Researcher: The target is a thiol-disulfide isomerase or thioredoxin from Microbulbifer, and the starting design is a 64-residue minibinder.

Target: MTIIRSVACLWLAAAISACSDGAGELATIDGESIEPSGKVLLVNYWAEWCKPCREEIPELNHLAGGDAGVQVVGVNYDQLPAATIAAQAAKLGIEFPVLAAEPAGRWGQPRPEVLPTTFIIGADGEWRQTLVGPQTEESLRAALKQSRL

Starting design: DDIYEQAFRAMKRNPGLSDSEYYLLIQRVLNDYFRRNGLSPRERREIARDFDRNFDDLLRRLRQ

Folding the sequences together gives this model.
Amino acid sequence: MTIIRSVACLWLAAAISACSDGAGELATIDGESIEPSGKVLLVNYWAEWCKPCREEIPELNHLAGGDAGVQVVGVNYDQLPAATIAAQAAKLGIEFPVLAAEPAGRWGQPRPEVLPTTFIIGADGEWRQTLVGPQTEESLRAALKQSRL
Amino acid sequence: DDIYEQAFRAMKRNPGLSDSEYYLLIQRVLNDYFRRNGLSPRERREIARDFDRNFDDLLRRLRQ
């Protein structure tokens, strides 16, 4: 009888280990992946038709290129085929990685209803803030500071 | 009323917004219209693109 109770405890522990956090790898449209853990993650929702999305891209590029502690990723709001998204991203001058699929529910936040929208995810993989509307590098850095990042 | 008239009426009811704030306001009007009419993702994109293309004209009309 004692052996059965010991085996049940081992299975419960293994089951708990299988529930990892939401900090797993993010697949990109170019067939690569990004490990977001250990960095602040900015998740930028954009569409090719969206003028204020297009206007903020240089600000996001500059932030991403200048801060090793921050990872920027793009999400195409129209959920188009990867080749189409890649062509749009190139045309718009996006220099940060673009996710292969919308990360629905990954951070416990609803799909944005308006564009542009940027999620701020802490280095621990937890959602901290949602920024609605176009951002500048200055407003992004201010929001990071407010989120204690 | 057509969606352009709904959007323009919403803009008139909210005077003194910035261009960016009007752009966001229009998106909220469009989303309500999409929900009420059960539009497909393709139809939503086409309407959103058309509004983006005509946004400067809507602002000009509002500010006359």
């Amino acid at each position: 009888m004692t052996i059965i109770r010991s085996v049940a405890c081992l299975w419960l522990a293994a089951a708990i280990s299988a529930c990892s956090d939401g900090a797993g790898e993010l697949a990109t449209i170019d067939g690569e992946s990004i490990e977001p853990s250990g960095k602040v993650l900015l998740v930028n929702y954009w569409a090719e038709w969206c003028k204020p999305c297009r206007e903020e891209i240089p600000e996001l590029n500059h932030l991403a290129g200048g801060d090793a502690g921050v990872q920027v990723v793009g999400v195409n709001y129209d959920q188009l085929p990867a080749a189409t998204i890649a062509a749009q991203a190139a045309k718009l001058g996006i220099e940060f990685p673009v996710l292969a699929a919308e990360p629905a529910g990954r951070w416990g936040q609803p799909r944005p209803e308006v564009l542009p929208t940027t999620f701020i995810i802490g280095a621990d993989g937890e959602w901290r803030q949602t920024l609605v509307g176009p951002q500048t590098e200055e407003s992004l850095r201010a929001a990071l500071k407010q989120s204690r990042l | 009323d057509d969606i352009y008239e709904q959007a323009f009426r919403a803009m008139k009811r909210n005077p003194g917004l910035s261009d960016s704030e009007y752009y966001l306001l229009i998106q909220r009007v469009l989303n309500d219209y999409f929900r009420r009419n059960g539009l497909s993702p393709r139809e939503r994109r086409e309407i959103a693109r058309d509004f983006d293309r005509n946004f400067d004209d809507l602002l000009r009309r509002l500010r006359q």

How does the binder sit?

Modeller: Its second helix sets S20, Y23, L24, Q27 and N31 against the target's P52 and the loops around V114 and P134. Its third helix runs past the target's W49, K51, R54 and D78. All structures and binding changes here are a model's predictions, not measurements.

Researcher: The first step is L24->A. The binder's leucine rests against the target's V114, V132 and G133. What happens?

Modeller: The substitution is predicted to diminish binding sharply, and no reliable binding arrangement emerges. Alanine is probably too short to cover this nonpolar patch. The starting sequence remains the working design.

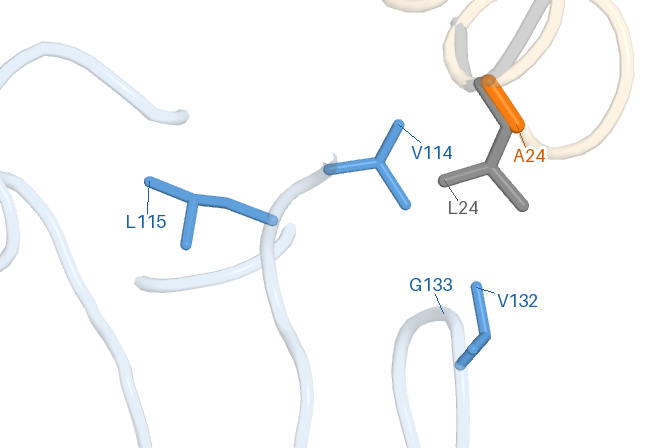
L24->A overlaid on the earlier pose near V114, L115, V132 and G133, with the old side chain gray, the new one orange and target residues blue. Throughout, dashed lines are the polar contacts of just the one model drawn; the description keeps to bonds found in a majority of the models.

Researcher: What about D52->Y? This third-helix aspartate touches the target's W49, C50 and K51, hydrogen-bonds to the K51 backbone and forms a salt bridge with R54.

Modeller: That is computed to be highly unfavorable, leaving the binder's placement uncertain. A bulky, neutral ring likely cannot replace a compact carboxylate beside these positive residues.

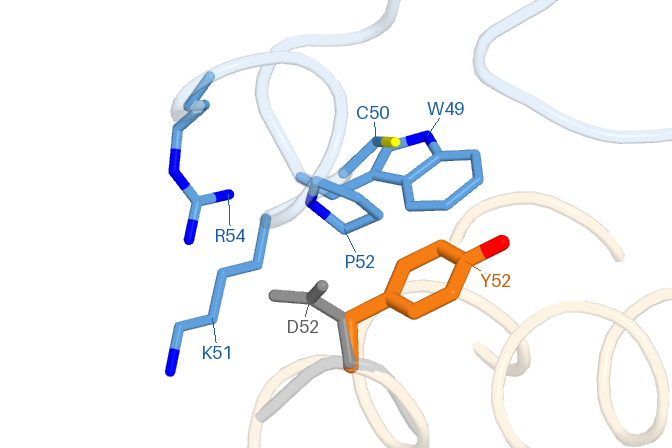
D52->Y overlaid on the earlier pose, with target W49, C50, K51, P52 and R54.

Researcher: One turn along, the binder's D56 makes a salt bridge with the target's K51. How does D56->N fare?

Modeller: Predicted binding is greatly diminished. Asparagine only grazes K51, and the binder's D52 loses contact with the target's C50. Since the amide is about the size of the acid, the missing charge is the likely cause.

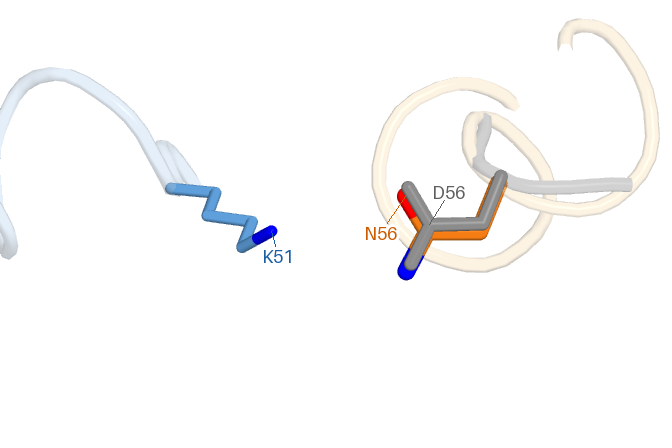
D56->N beside target K51.

Researcher: And R35->N, in the second helix, where the arginine has no lasting contact with the target?

Modeller: It is computed to be unfavorable. Asparagine makes no lasting contact either, so the contacts do not explain the result.

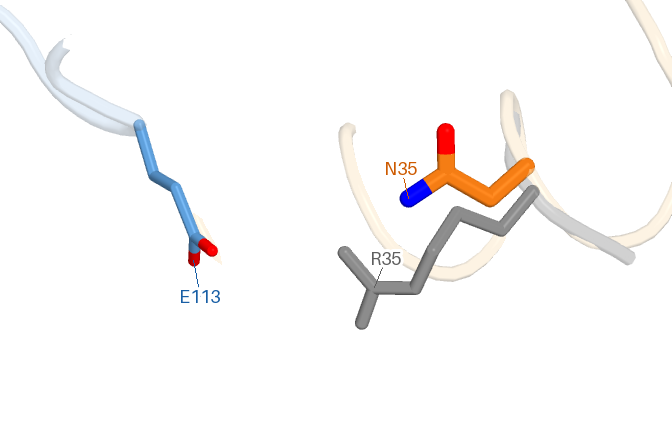
R35->N with target E113.

Researcher: The binder's R49 lies against the target's W49. What does R49->M do?

Modeller: Predicted binding is essentially unchanged, so arginine stays. Methionine also lies against W49, suggesting that a long aliphatic stretch serves here with or without a charge. The binder's D52 again leaves C50, so that contact seems dispensable.

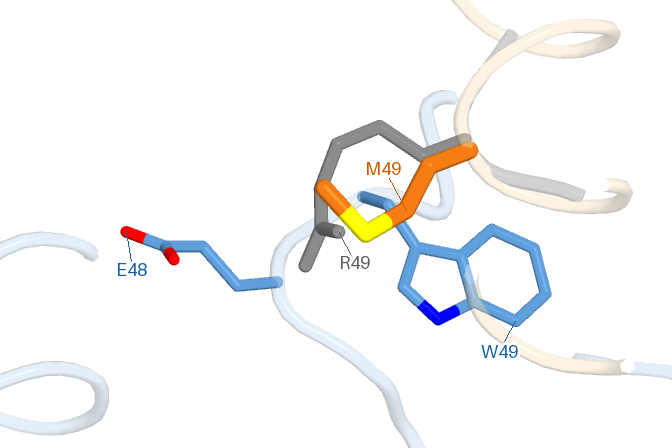
R49->M with target E48 and W49.

Researcher: Next is R45->Y, at a third-helix position that touches the target's D78.

Modeller: This is predicted to diminish binding. Tyrosine hydrogen-bonds to the target's E48 and touches W49, D78 and L80, but the binder's L24 loses V132 and G133, and its D52 loses C50. The ring may gain its local contacts by shifting the binder, and it also removes a positive charge near acidic residues.

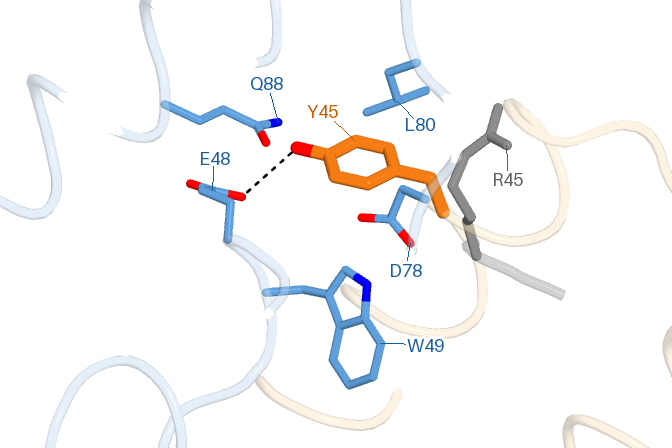
R45->Y among target E48, W49, D78, L80 and Q88.

Researcher: What about D56->G, at the aspartate paired with the target's K51?

Modeller: The computed effect is strongly unfavorable, with no dependable docking arrangement. Like asparagine, glycine offers the lysine no charge, and it may loosen the helix too.

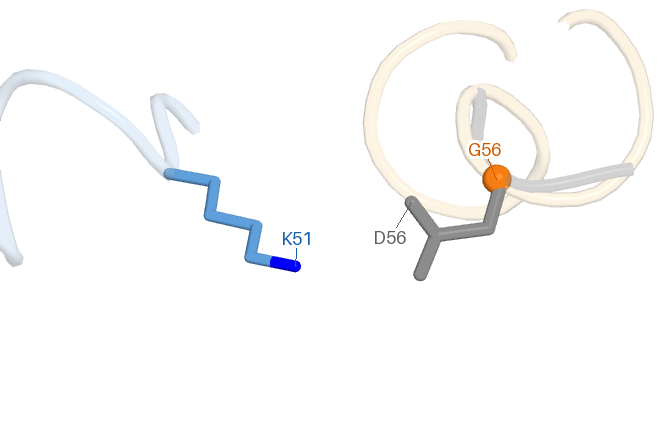
D56->G overlaid on the earlier pose beside target K51.

Researcher: In the second helix, Q27 lies against the target's V114 and L115 and hydrogen-bonds to the L115 backbone. How does Q27->P come out?

Modeller: It is predicted to diminish binding severely, and the model cannot place the binder with confidence. Proline cannot supply that hydrogen bond and tends to bend helices; either could be responsible.

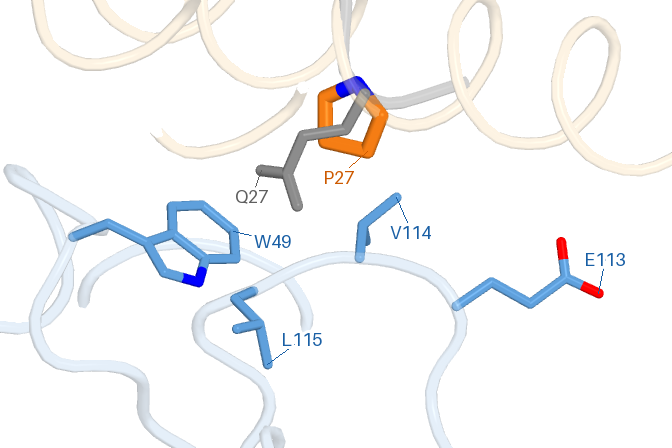
Q27->P overlaid on the earlier pose, with target W49, E113, V114 and L115.

Researcher: Take L24->R, replacing the leucine over the target's V114, V132 and G133.

Modeller: That is computed to be very unfavorable, and no convincing complex forms. Burying a long, charged side chain against valines is probably costly.

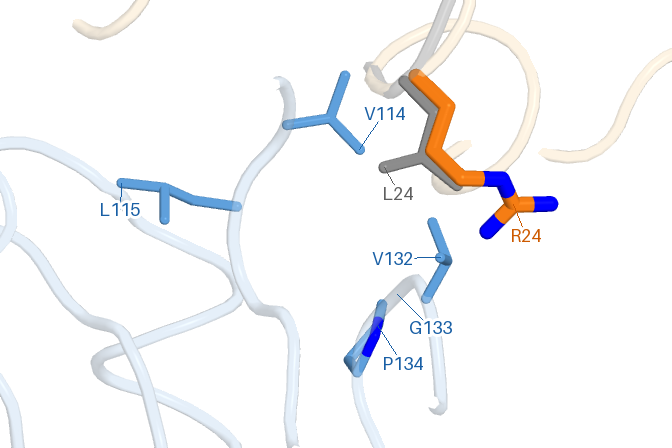
L24->R overlaid on the earlier pose, with target V114, L115, V132, G133 and P134.

Researcher: And L24->Y, on the same patch?

Modeller: Tyrosine is predicted to diminish binding, though less drastically. It touches the target's V114, G133 and P134 but not V132. On the third helix, D52 loses the target's C50 and its salt bridge to R54, while D56 loses its bridge to K51. The ring may be too large to let both helices settle.

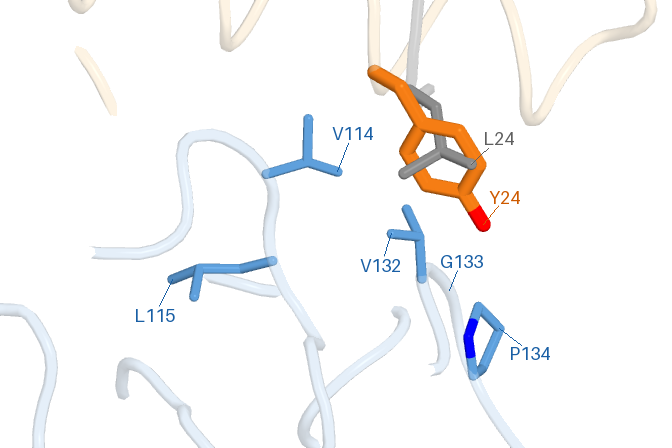
L24->Y with target V114, L115, V132, G133 and P134.

Researcher: What does R35->H do, given that the binder's arginine has no stable partner on the target?

Modeller: The substitution is computed to be unfavorable. Histidine finds no stable partner either, so again the contacts are silent. Both replacements give up arginine's full positive charge and good helix propensity, which might matter indirectly.

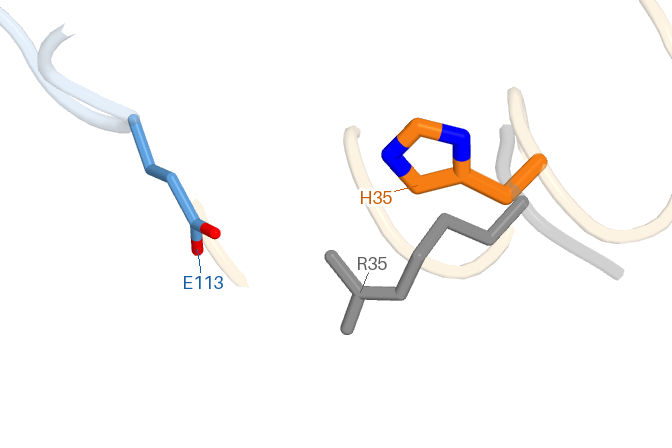
R35->H with target E113.

Researcher: Now D52->M, at the aspartate that meets the target's W49, C50 and K51 and pairs with R54.

Modeller: Binding is predicted to be heavily diminished, with no trustworthy placement. Flexible methionine fares as poorly as rigid tyrosine, which points to a need for the carboxylate, its small size, or both.

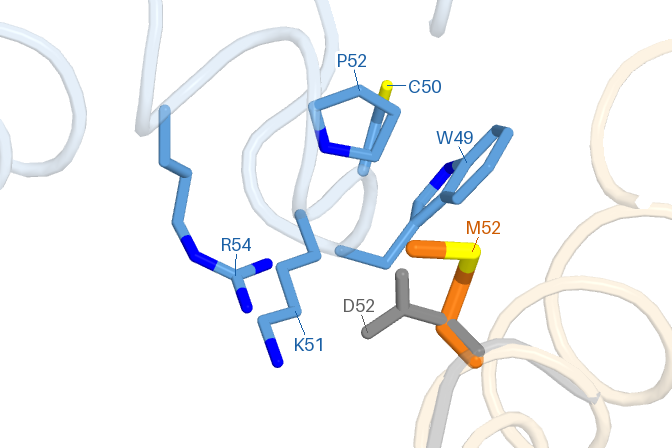
D52->M overlaid on the earlier pose, with target W49, C50, K51, P52 and R54.

Researcher: How about L24->I, again where the leucine covers the target's V114, V132 and G133?

Modeller: This is predicted to boost binding, and I24 enters the working design. Isoleucine touches V114 and V132 but not G133, so added contacts are not the explanation. It keeps the size and nonpolar character that alanine, arginine and tyrosine each alter, and its branching may fit the valines better.

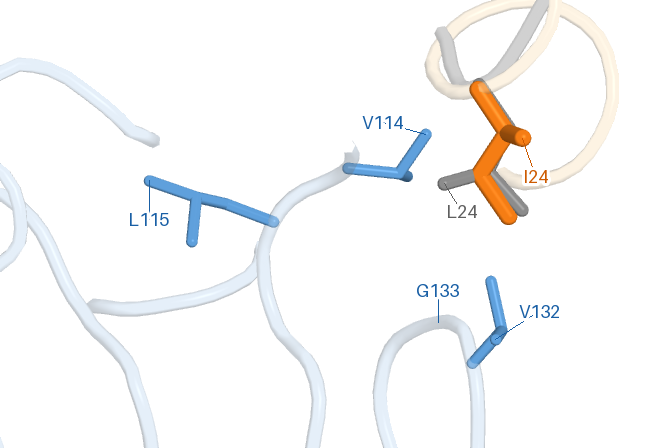
L24->I with target V114, L115, V132 and G133.

Researcher: With I24 in place, the next step is A48->Y. That third-helix alanine touches the target's W49.

Modeller: It is computed to be favorable, so the working design now carries I24 and Y48. Tyrosine keeps the W49 contact, while the binder's D52 gives up C50. An aromatic ring plausibly covers more of the tryptophan than a methyl group can.

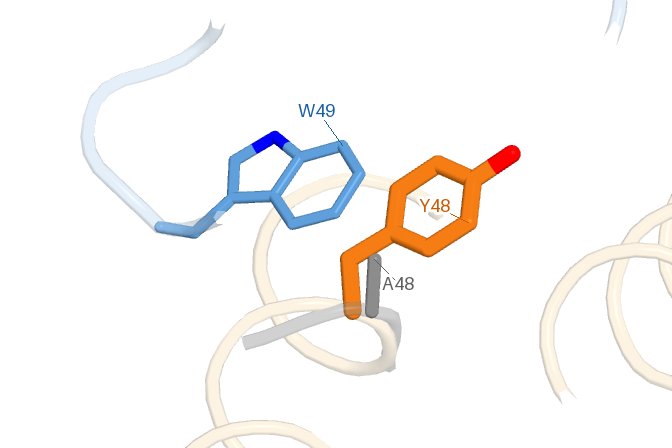
A48->Y beside target W49.

Researcher: Back on the second helix, Y23 rests on the target's P52. What comes of Y23->F?

Modeller: The prediction is a boost in binding, and F23 joins I24 and Y48. Phenylalanine touches the target's W49, C50, K51 and P52. The binder's Q27 also gains W49 and its R45 gains L80, although its D52 loses both its packing and its backbone hydrogen bond with K51. Without the hydroxyl, the ring can probably settle closer against this stretch.

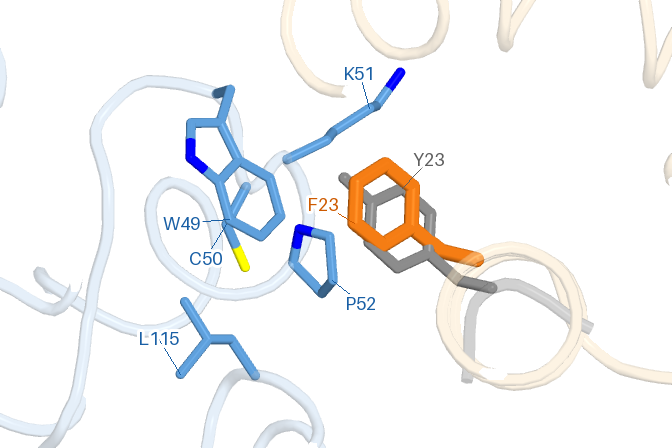
Y23->F with target W49, C50, K51, P52 and L115.

Researcher: On that design, what about D56->E, where the aspartate forms the salt bridge with the target's K51?

Modeller: It is computed to be about neutral, and aspartate stays. Glutamate keeps the bridge. Taken with asparagine and glycine, this suggests that charge matters more than exact length.

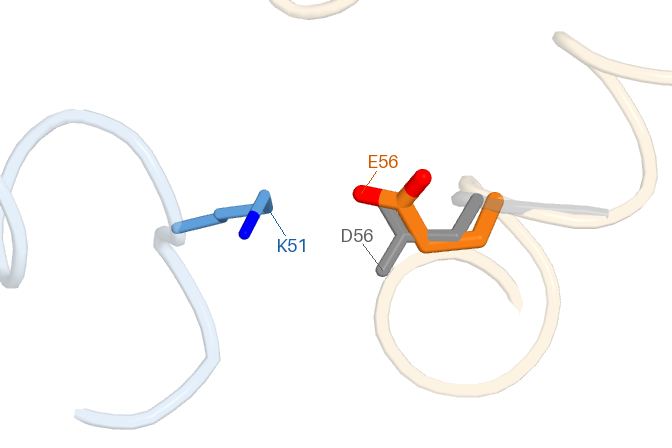
D56->E beside target K51.

Researcher: And Y48->F, at the binder's tyrosine lying against the target's W49?

Modeller: Predicted binding hardly moves, so tyrosine is kept. Phenylalanine touches W49 too, implying that the ring does the work and the hydroxyl adds little.

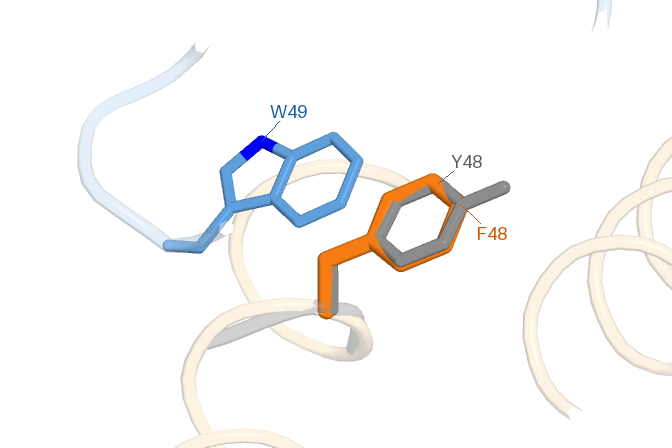
Y48->F beside target W49.

Researcher: Which design comes out best overall?

Modeller: The one combining L24->I, A48->Y and Y23->F. It is computed to be far more favorable than the start, with a confidently predicted interface.

Final design: DDIYEQAFRAMKRNPGLSDSEYFILIQRVLNDYFRRNGLSPRERREIYRDFDRNFDDLLRRLRQ

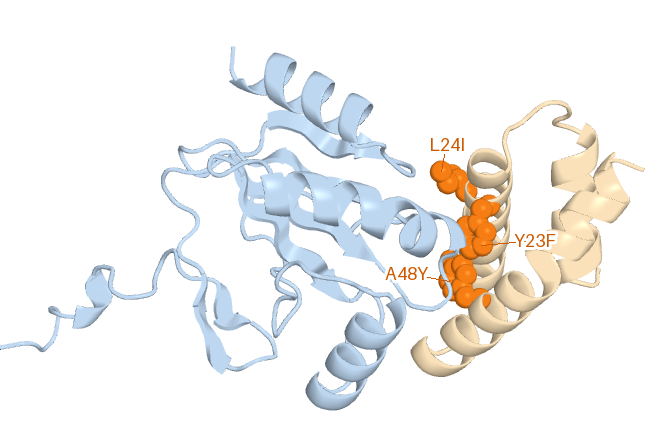
The whole final complex, with the target pale blue, the binder pale orange and the side chains that differ from the start as orange spheres.

Researcher: So what does this target want from a binder?

Modeller: The predictions favor nonpolar packing flanked by acids. On the binder, position 23 suits phenylalanine against the target's W49 to P52, and position 48 suits either tyrosine or phenylalanine against W49. Position 24 prefers a medium aliphatic side chain, with isoleucine the best of those tried; in the final design it rests on the target's V114. The binder's D52 should stay paired with the target's R54, and position 56 needs an acid of either length for K51.

The binder's Q27 and N31 hydrogen-bond to the target's backbone at L115 and E113, though N31 is untested and Q27 is compared only with proline. Arginine is favored over the alternatives tried at binder positions 35 and 45, while 49 also accepts methionine. The predictions argue against tiny, charged or aromatic residues at 24, bulky neutral ones at 52, losing the charge at 56, and proline at 27.